Substitutions in a nanobody designed against the cell wall synthesis protein Wag31

Target, Wag31 from Mycobacteriales (possibly a single domain): MGLSADDVRAVTFSKPPFGARGYREDDVDDFLDRVEATLRGADRLTAAEVREITFRRPRFGHRGYDEREVDAFLDLVEKTLTR

Starting nanobody (VHH): QVQLVETGGGLVQPGGSLRLSCTASGFTFSFAMMNWVRQAPGKGLEWLSGIIGRQDKTYYADSVKGRFTISRDNAKNTLYLQMNSLQPDDTAVYFCAKAHQVILPSGVLAIDFDYWGQGTQVTVSS

The predicted pose of the binder on its target:
């Protein structure tokens, strides 16, 4: 079953494990805005773009979003757009 | 029709190495989230490592980080676990498991293990 735009808007990610640094929240949030827009028909992200996207590390003093959770979610996005 | 078959278990002395294999069929292997999980005698399941289809990203539990390496060969539909520096408390049945993502109503992402192999026994004893 594929993701909806509402699923993308609602998704939340944990902070990474203690002592680890994840993905920069701004980069992830900006990309998810494009994913949501694509699922609503307002943007044209492809499965290939989702597969290849990478994110910077968090800014100094920030832990970011957990990598495994974000990667697992983007895996589901890629599958949704491959249809 | 999904099948996962583990091989490569056995008896090994402390400090030794083993490589486990898991041959998969019945699904598009390169797209799957694949994992290794173990169950020691009298204990619950312990997730060890995972690899996801997107960019072949890999993840490890702290208990095995640096000693175990997950990999896969998509041409052979085979998942691997290289285990080094084995100790007696690594003794367990090791399972290959396929997972998929579920988005809960709360927005939390969950990972659900939907298919398992039969397991392969690893025994570390002097």
């Amino acid at each position: 079953m594929g993701l909806s735009a509402d699923d993308v808007r609602a998704v939340t990610f944990s902070k990474p494990p203690f002592g680890a640094r994840g993905y920069r929240e701004d980069d992830v949030d900006d990309f998810l805005d494009r994913v949501e827009a694509t699922l609503r028909g307002a943007d044209r992200l492809t499965a290939a773009e989702v597969r290849e996207i990478t994110f910077r590390r968090p800014r100094f003093g920030h832990r970011g979003y957990d990598e495994r959770e974000v990667d697992a979610f983007l895996d589901l996005v890629e599958k949704t757009l491959t249809r | 029709q999904v099948q996962l078959v583990e091989t490569g278990g056995g008896l090994v002395q402390p400090g030794g190495s083993l490589r486990l294999s898991c041959t998969a069929s019945g699904f598009t292997f390169s797209f799957a989230m694949m994992n290794w999980v173990r169950q020691a005698p009298g204990k619950g399941l312990e997730w060890l490592s995972g690899i996801i289809g997107r960019q072949d990203k890999t993840y490890y539990a702290d208990s095995v980080k640096g000693r175990f390496t997950i990999s896969r060969d998509n041409a052979k539909n085979t998942l691997y676990l290289q285990m080094n520096s084995l100790q007696p408390d690594d003794t367990a049945v090791y399972f290959c498991a396929k997972a998929h993502q579920v988005i809960l109503p709360s927005g939390v992402l969950a990972i659900d293990f939907d298919y398992w192999g039969q397991g392969t026994q690893v025994t570390v004893s002097s």

The site centers on a helical stretch of the target from Glu67 to Lys79, where nonpolar Ala72, Phe73, Leu74 and Leu76 lie among charged Arg68, Asp71 and Asp75. The binder's CDR2 covers the Asp71 side and reaches target Tyr23, Arg51 and Ile53, while CDR3 lies over target Ala72 and Phe73 and extends to Thr12. Numbering is sequential along each chain and follows no antibody scheme. All structures and binding effects, however plausible, are computed rather than measured.

Round 1. If the binder acquires p.Gly107Met, the complex is predicted to be much less stable. Gly107 in CDR3 makes a main-chain hydrogen bond with the backbone of target Thr12, and the variant cannot be placed reliably. Such a close approach may leave no room for a side chain.

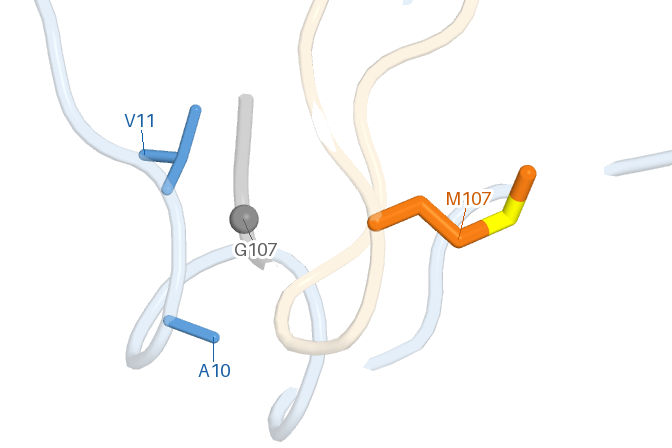
p.Gly107Met overlaid on the earlier pose, with the old residue gray, the new one orange and target Ala10 and Val11 blue. Only one of the repeated predictions is pictured each time, with dashes for its possible hydrogen bonds; the description keeps to bonds found in a majority of the models.

Round 2. For p.Gln101Tyr with p.Ile103Asp, the prediction is sharply reduced binding. In CDR3, Gln101 hydrogen-bonds to target Asp75 and the Ala72 backbone, while Ile103 rests on target Phe73. The variant's placement is uncertain; lost hydrogen bonds or a charge against an aromatic ring could each be responsible.

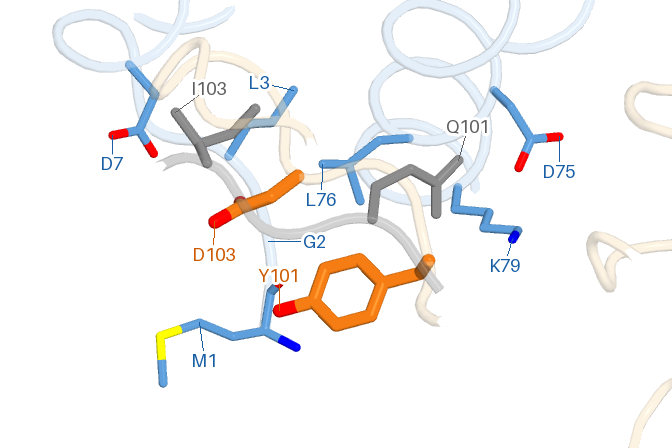
p.Gln101Tyr and p.Ile103Asp overlaid on the earlier pose, near target Leu3, Asp7, Asp75 and Leu76.

Round 3. The pair p.Lys57Arg and p.Gln101Tyr is computed to be affinity-reducing. Lys57 in CDR2 forms a salt bridge with target Asp71 and a hydrogen bond to target Tyr23. Arginine keeps the charge but changes its geometry, and tyrosine again replaces the Gln101 amide. No dependable model results, and neither substitution is isolated.

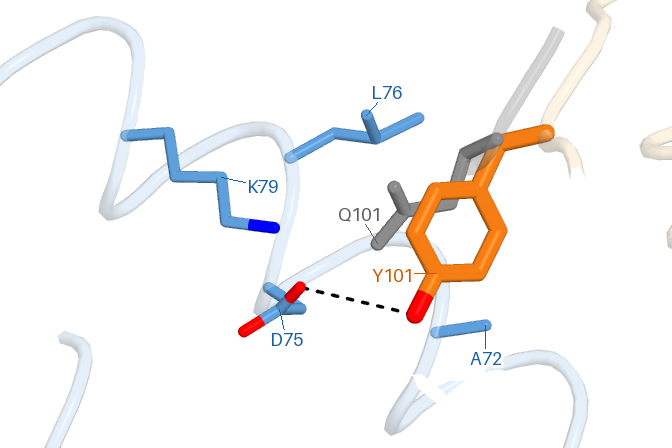
p.Gln101Tyr with target Ala72, Asp75, Leu76 and Lys79.

Round 4. The modelled effect of p.Phe31Glu with p.Lys57Val on binding is strongly detrimental. Phe31 in CDR1 hydrogen-bonds to target Lys79 through its backbone, which glutamate could in principle also do, whereas valine cannot reproduce the polar contacts of binder Lys57. The new contacts are unresolved.

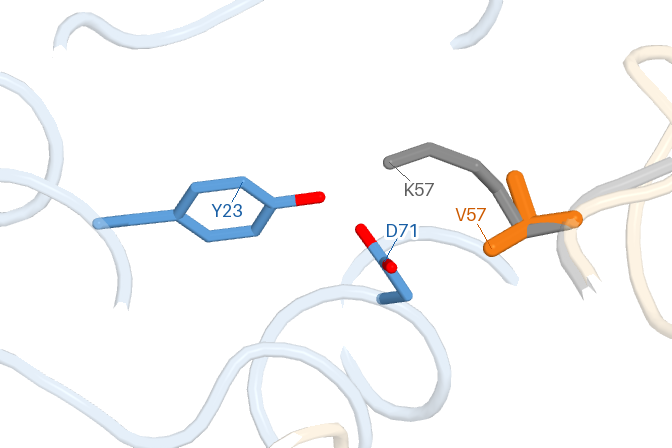
p.Lys57Val overlaid on the earlier pose, near target Tyr23 and Asp71.

Round 5. Against the best design so far, still the starting one, the p.Leu109Asn variant's predicted hold is far looser. Leu109 in CDR3 lies against target Glu69, Ala72 and Phe73. The variant has no convincing placement, but a small polar amide probably covers this largely nonpolar patch poorly.

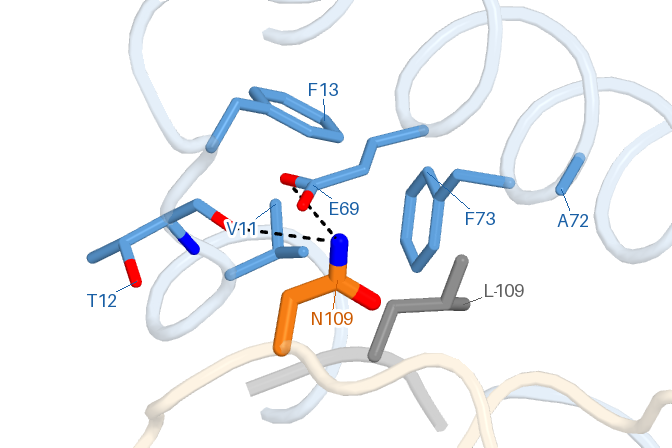
p.Leu109Asn with target Val11, Glu69, Ala72 and Phe73.

Round 6. With p.Lys57Val alone, the complex is expected to be less stable. Its geometry is uncertain, though the short, uncharged valine presumably forfeits the bonds to target Tyr23 and Asp71. The loss is smaller than in round 4, suggesting that binder Glu31 adds a cost there.

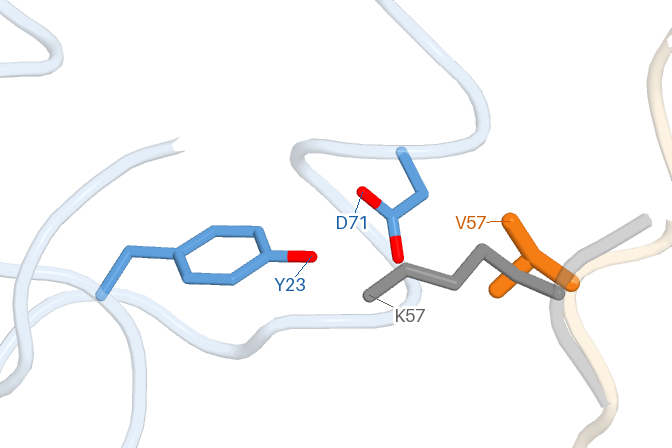
p.Lys57Val superposed on the earlier pose, beside target Tyr23 and Asp71.

Round 7. The computed annotation for p.Ile103Trp is strongly affinity-reducing. Binder Ile103 touches target Phe73, and the tryptophan variant settles into no clear position. Both residues are hydrophobic, so the bulk or shape of the indole is the likelier problem.

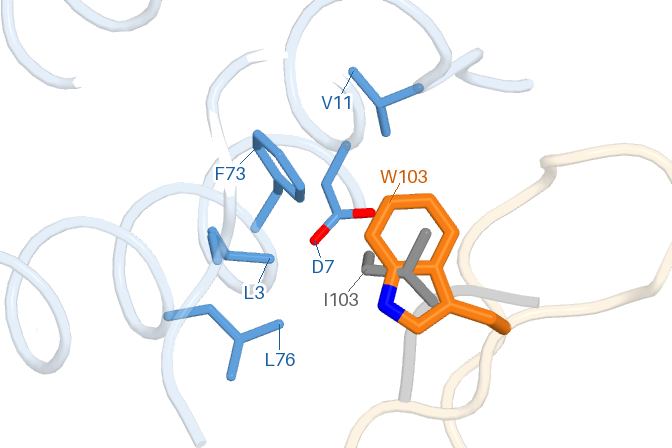
p.Ile103Trp with target Leu3, Asp7, Val11, Phe73 and Leu76.

Round 8. The predicted effect of p.Tyr59Thr on binding is highly unfavorable. Tyr59 in CDR2 lies along target Glu67, Arg68 and Asp71 and hydrogen-bonds to Asp71. The new interface cannot be trusted, but threonine is probably too short to cover that surface or deliver its hydroxyl to the carboxylate.

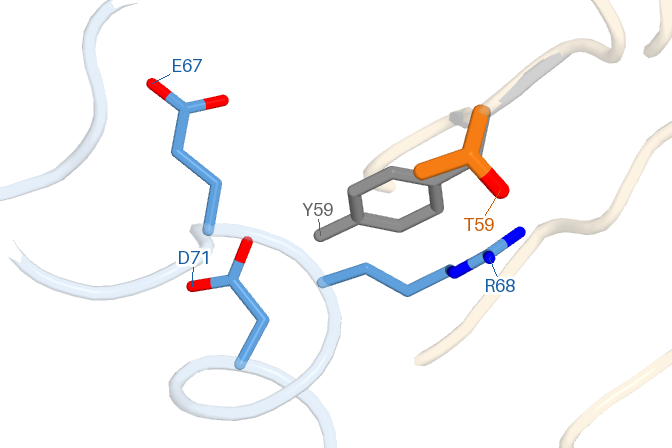
p.Tyr59Thr overlaid on the earlier pose, near target Glu67, Arg68 and Asp71.

Round 9. Relative to the best design so far, p.Arg54Tyr gives a firmer predicted hold. Arg54 in CDR2 contacts target Arg51 and Leu74 and forms a salt bridge with Asp71. Tyrosine gives up the bridge, lies against target Arg51, Asp71, Leu74 and Asp75, and hydrogen-bonds to the target Ile53 backbone. The binder backbone at positions 53 and 54 also bonds to target Asp75. A neutral ring may fill this partly nonpolar site better while avoiding repulsion from target Arg51. The substitution is carried forward.

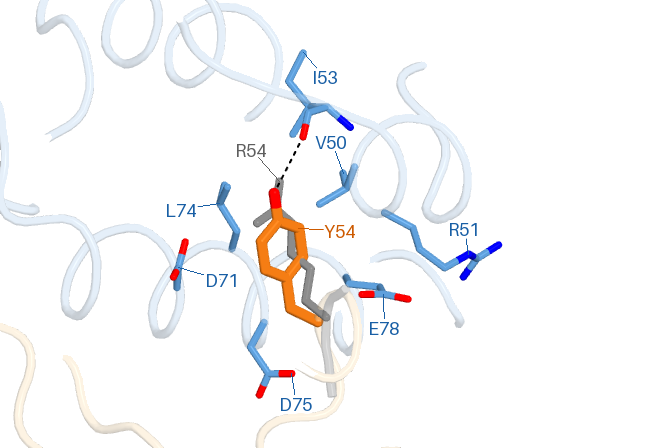
p.Arg54Tyr with target Arg51, Ile53, Asp71, Leu74 and Asp75.

Round 10. If the binder takes on p.Met33Lys and p.Ile111Val, the complex is predicted to be far less stable. Met33 in CDR1 only grazes target Ala72, Asp75 and Lys79, and Ile111 in CDR3 just reaches target Ala72. These marginal contacts do not explain so large a loss, and the variant yields no reliable model.

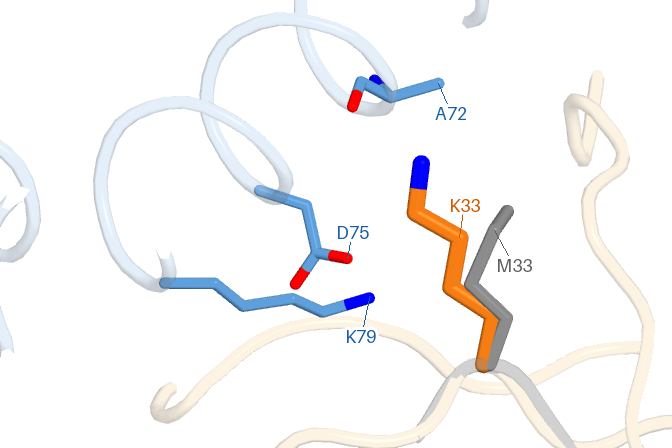
p.Met33Lys overlaid on the earlier pose, near target Ala72, Asp75 and Lys79.

Round 11. For p.Phe31Gln with p.Ile103Leu, the prediction is enhanced binding. Binder Gln31 keeps the backbone bond to target Lys79 but loses the ring's packing against Lys79 and Thr82. Binder position 103 shifts from target Phe73 and Leu76 to Asp7 and Val11, and binder Tyr54 moves its hydrogen bond from the backbone of target Ile53 to that of Val50. The gain cannot be assigned to either substitution, and both are retained.

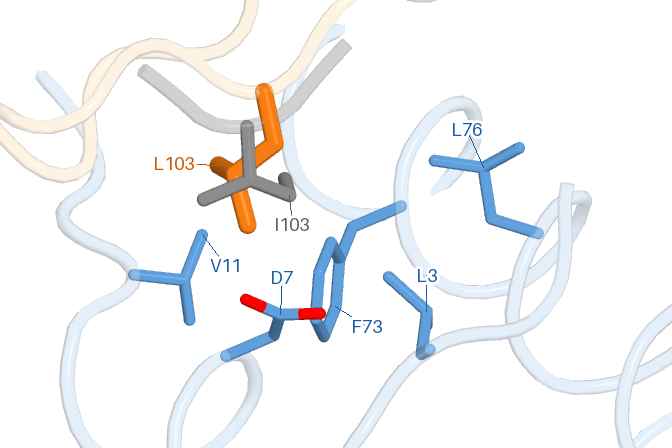
p.Ile103Leu with target Asp7, Val11, Phe73 and Leu76.

Round 12. The combination of p.Gly53Asn and p.Ile111Tyr is computed to be affinity-reducing. Both replace residues with little contact. Asn53 in CDR2 makes a backbone hydrogen bond with target Arg51, and binder Tyr111 settles against target Ala72. Binder Asp56 gains a salt bridge to target Arg51, but binder Gln101 loses its packing against target Ala72. Crowding there is possible, although the two effects are not separated.

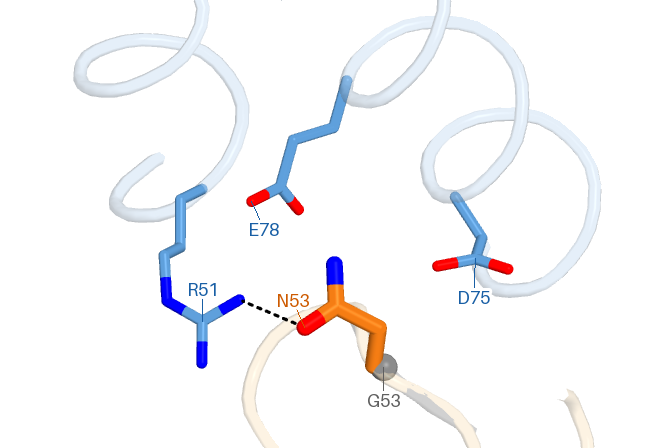
p.Gly53Asn with target Arg51, Asp75 and Glu78.

Round 13. The modelled effect of p.Tyr54Phe on binding is favorable. Removing the hydroxyl costs the hydrogen bond to the target Val50 backbone, yet the ring keeps its contacts with target Val50, Asp71, Leu74 and Asp75 and adds Arg51 and Ile53. Close packing appears to matter more here than that bond. Phe54 is kept.

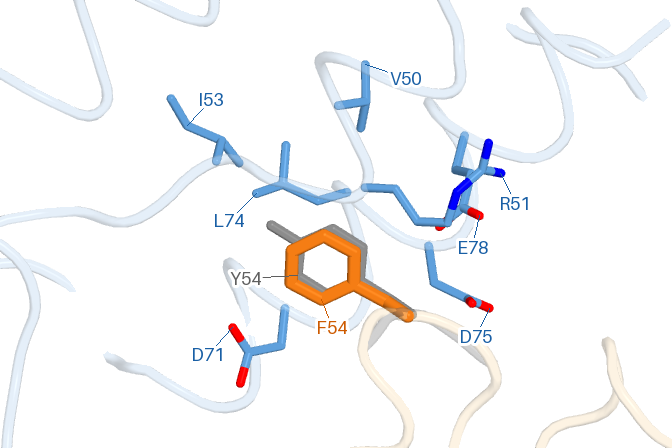
p.Tyr54Phe with target Val50, Arg51, Ile53, Asp71, Leu74 and Asp75.

Round 14. Compared with the best design so far, the p.Gln55Tyr variant is expected to hold much more loosely. Gln55 in CDR2 hydrogen-bonds to the backbone of target Arg51 and Ile53, whereas tyrosine merely brushes target Arg51 and Asp71. Neighboring Phe54 also loses some packing and its backbone bond to target Asp75, suggesting that the added ring unseats this part of the loop.

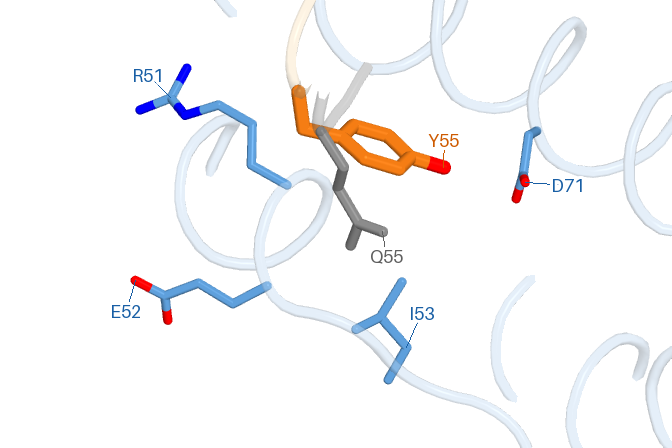
p.Gln55Tyr with target Arg51, Glu52, Ile53 and Asp71.

Round 15. With p.Gln55Asp, the complex is predicted to be much less stable. No reliable arrangement emerges. Aspartate is shorter than glutamine and has no side-chain donor for a backbone carbonyl, so it probably cannot maintain the bonds to target Arg51 and Ile53.

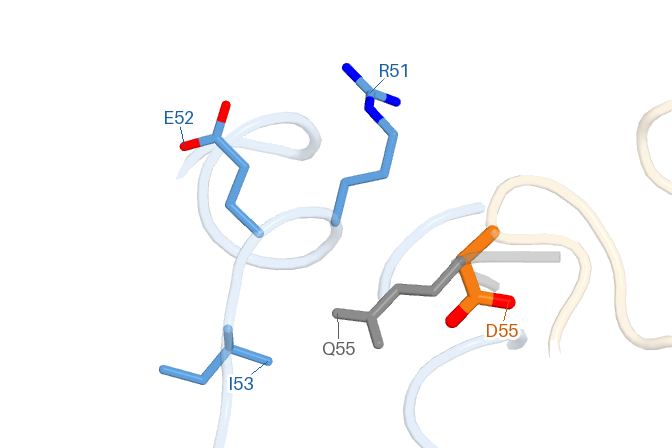
p.Gln55Asp overlaid on the earlier pose, near target Arg51, Glu52 and Ile53.

Round 16. For p.Ile52Phe, the prediction is reduced binding. Ile52 in CDR2 contacts target Asp71, and phenylalanine extends this to target Arg68 and Ala72. Binder Gln101, however, loses contact with target Leu76. The larger ring may gain its contacts at the expense of the CDR3 fit.

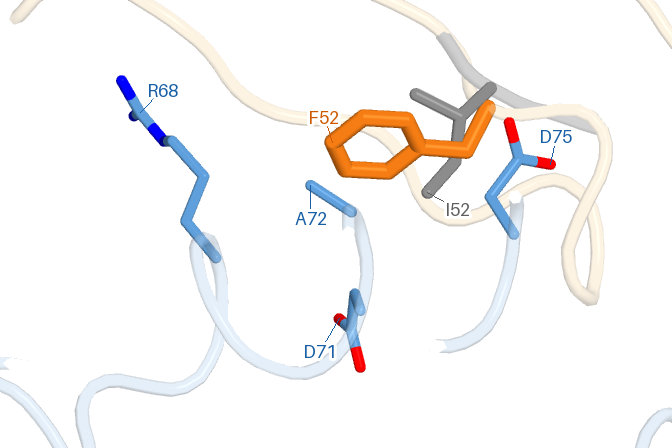
p.Ile52Phe with target Arg68, Asp71, Ala72 and Asp75.

Round 17. The computed annotation for p.Lys57Phe is strongly affinity-reducing. The variant's position is uncertain, but phenylalanine can supply neither the salt bridge to target Asp71 nor the hydrogen bond to target Tyr23. Together with the valine result, this suggests that nonpolar contact cannot replace the lysine's charged tip.

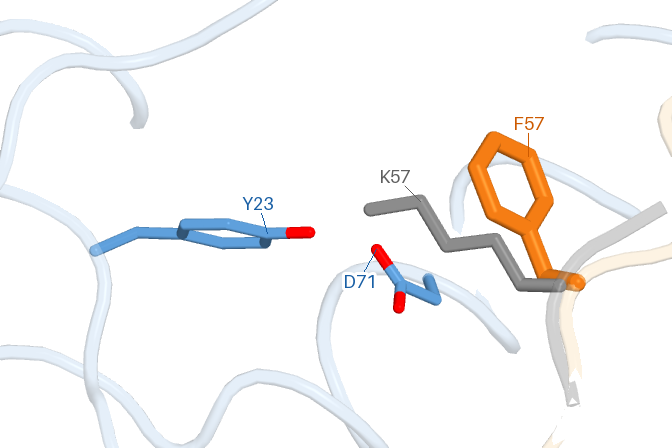
p.Lys57Phe overlaid on the earlier pose, near target Tyr23 and Asp71.

Round 18. The predicted effect of p.Phe54Met on binding is strongly detrimental. Of the broad surface that binder Phe54 covers, methionine retains only target Arg51. Binder Gln55, Lys57 and Tyr60 lose hydrogen bonds to target Ile53, Tyr23 and Arg68, respectively, although binder Asn35 and Ile52 gain contacts. The site seems to favor a rigid, flat ring over a flexible chain.

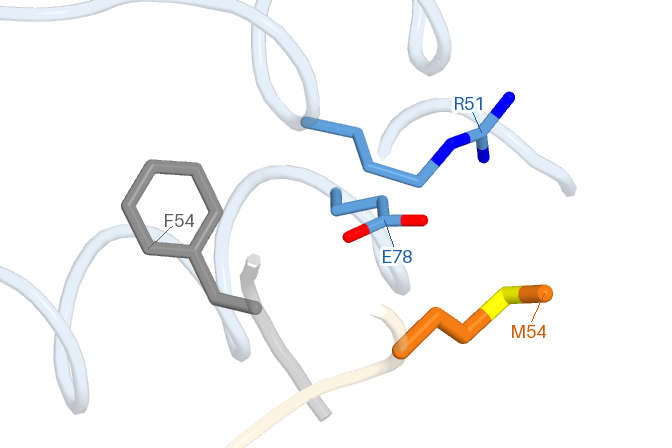
p.Phe54Met with the earlier binder overlaid on the new pose, near target Arg51 and Glu78.

Round 19. Against the best design so far, p.Gly53Asp gives a firmer predicted hold. Binder Gly53 offers only a backbone hydrogen bond to target Asp75. Aspartate instead makes a backbone bond with target Arg51 and salt bridges with target Arg51 and Lys79, which apparently outweigh the like charge of nearby Asp75. Neutral Asn53 in round 12 cannot form such bridges, though Tyr111 confounds that comparison. Asp53 is retained.

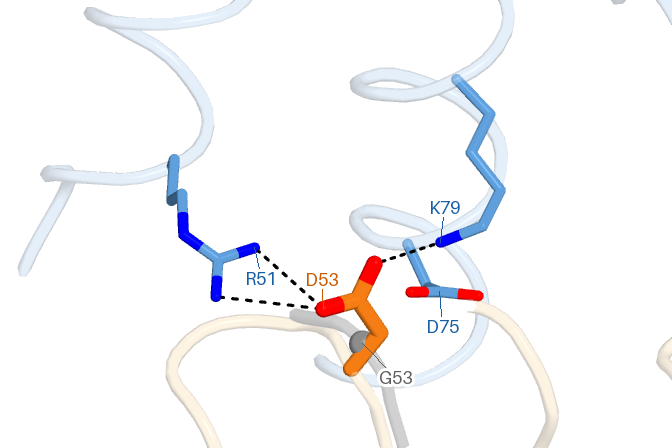
p.Gly53Asp with target Arg51, Asp75 and Lys79.

The best design overall carries p.Phe31Gln, p.Gly53Asp, p.Arg54Phe and p.Ile103Leu. It is predicted to bind far better than the starting design, and its interface is modelled with confidence.

Final sequence: QVQLVETGGGLVQPGGSLRLSCTASGFTFSQAMMNWVRQAPGKGLEWLSGIIDFQDKTYYADSVKGRFTISRDNAKNTLYLQMNSLQPDDTAVYFCAKAHQVLLPSGVLAIDFDYWGQGTQVTVSS

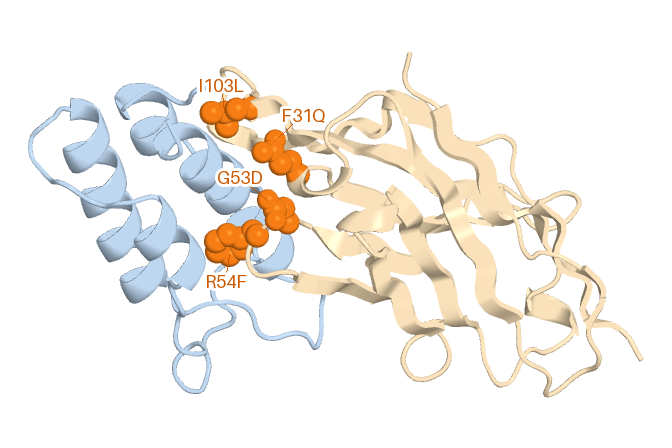
The final complex, with the target pale blue, the binder pale orange and side chains that differ from the start as orange spheres.

The predictions favor a binder anchored through CDR2. Position 54 does best with an aromatic ring, phenylalanine ahead of tyrosine, set among target Val50, Arg51 and Leu74. Around it, the preferred residues are an aspartate at 53 for target Arg51 and Lys79, a glutamine at 55 for the target backbone, and a lysine at 57 and a tyrosine at 59 for target Asp71. In CDR3, the models favor glycine at 107 beside target Thr12 and medium-sized aliphatic residues at 103 and 109. Binder Gln101 supplies hydrogen bonds to the helix, but its value, like that of Gln31 and Leu103, is tested only in combination.

The predictions argue against bulky rings at binder positions 52, 55 and 103, shortened side chains at 55 and 59, nonpolar residues at 57, a polar one at 109, flexible chains at 54 and a large side chain at 107. Added contacts alone do not ensure better predicted binding, particularly when they disturb the fit elsewhere.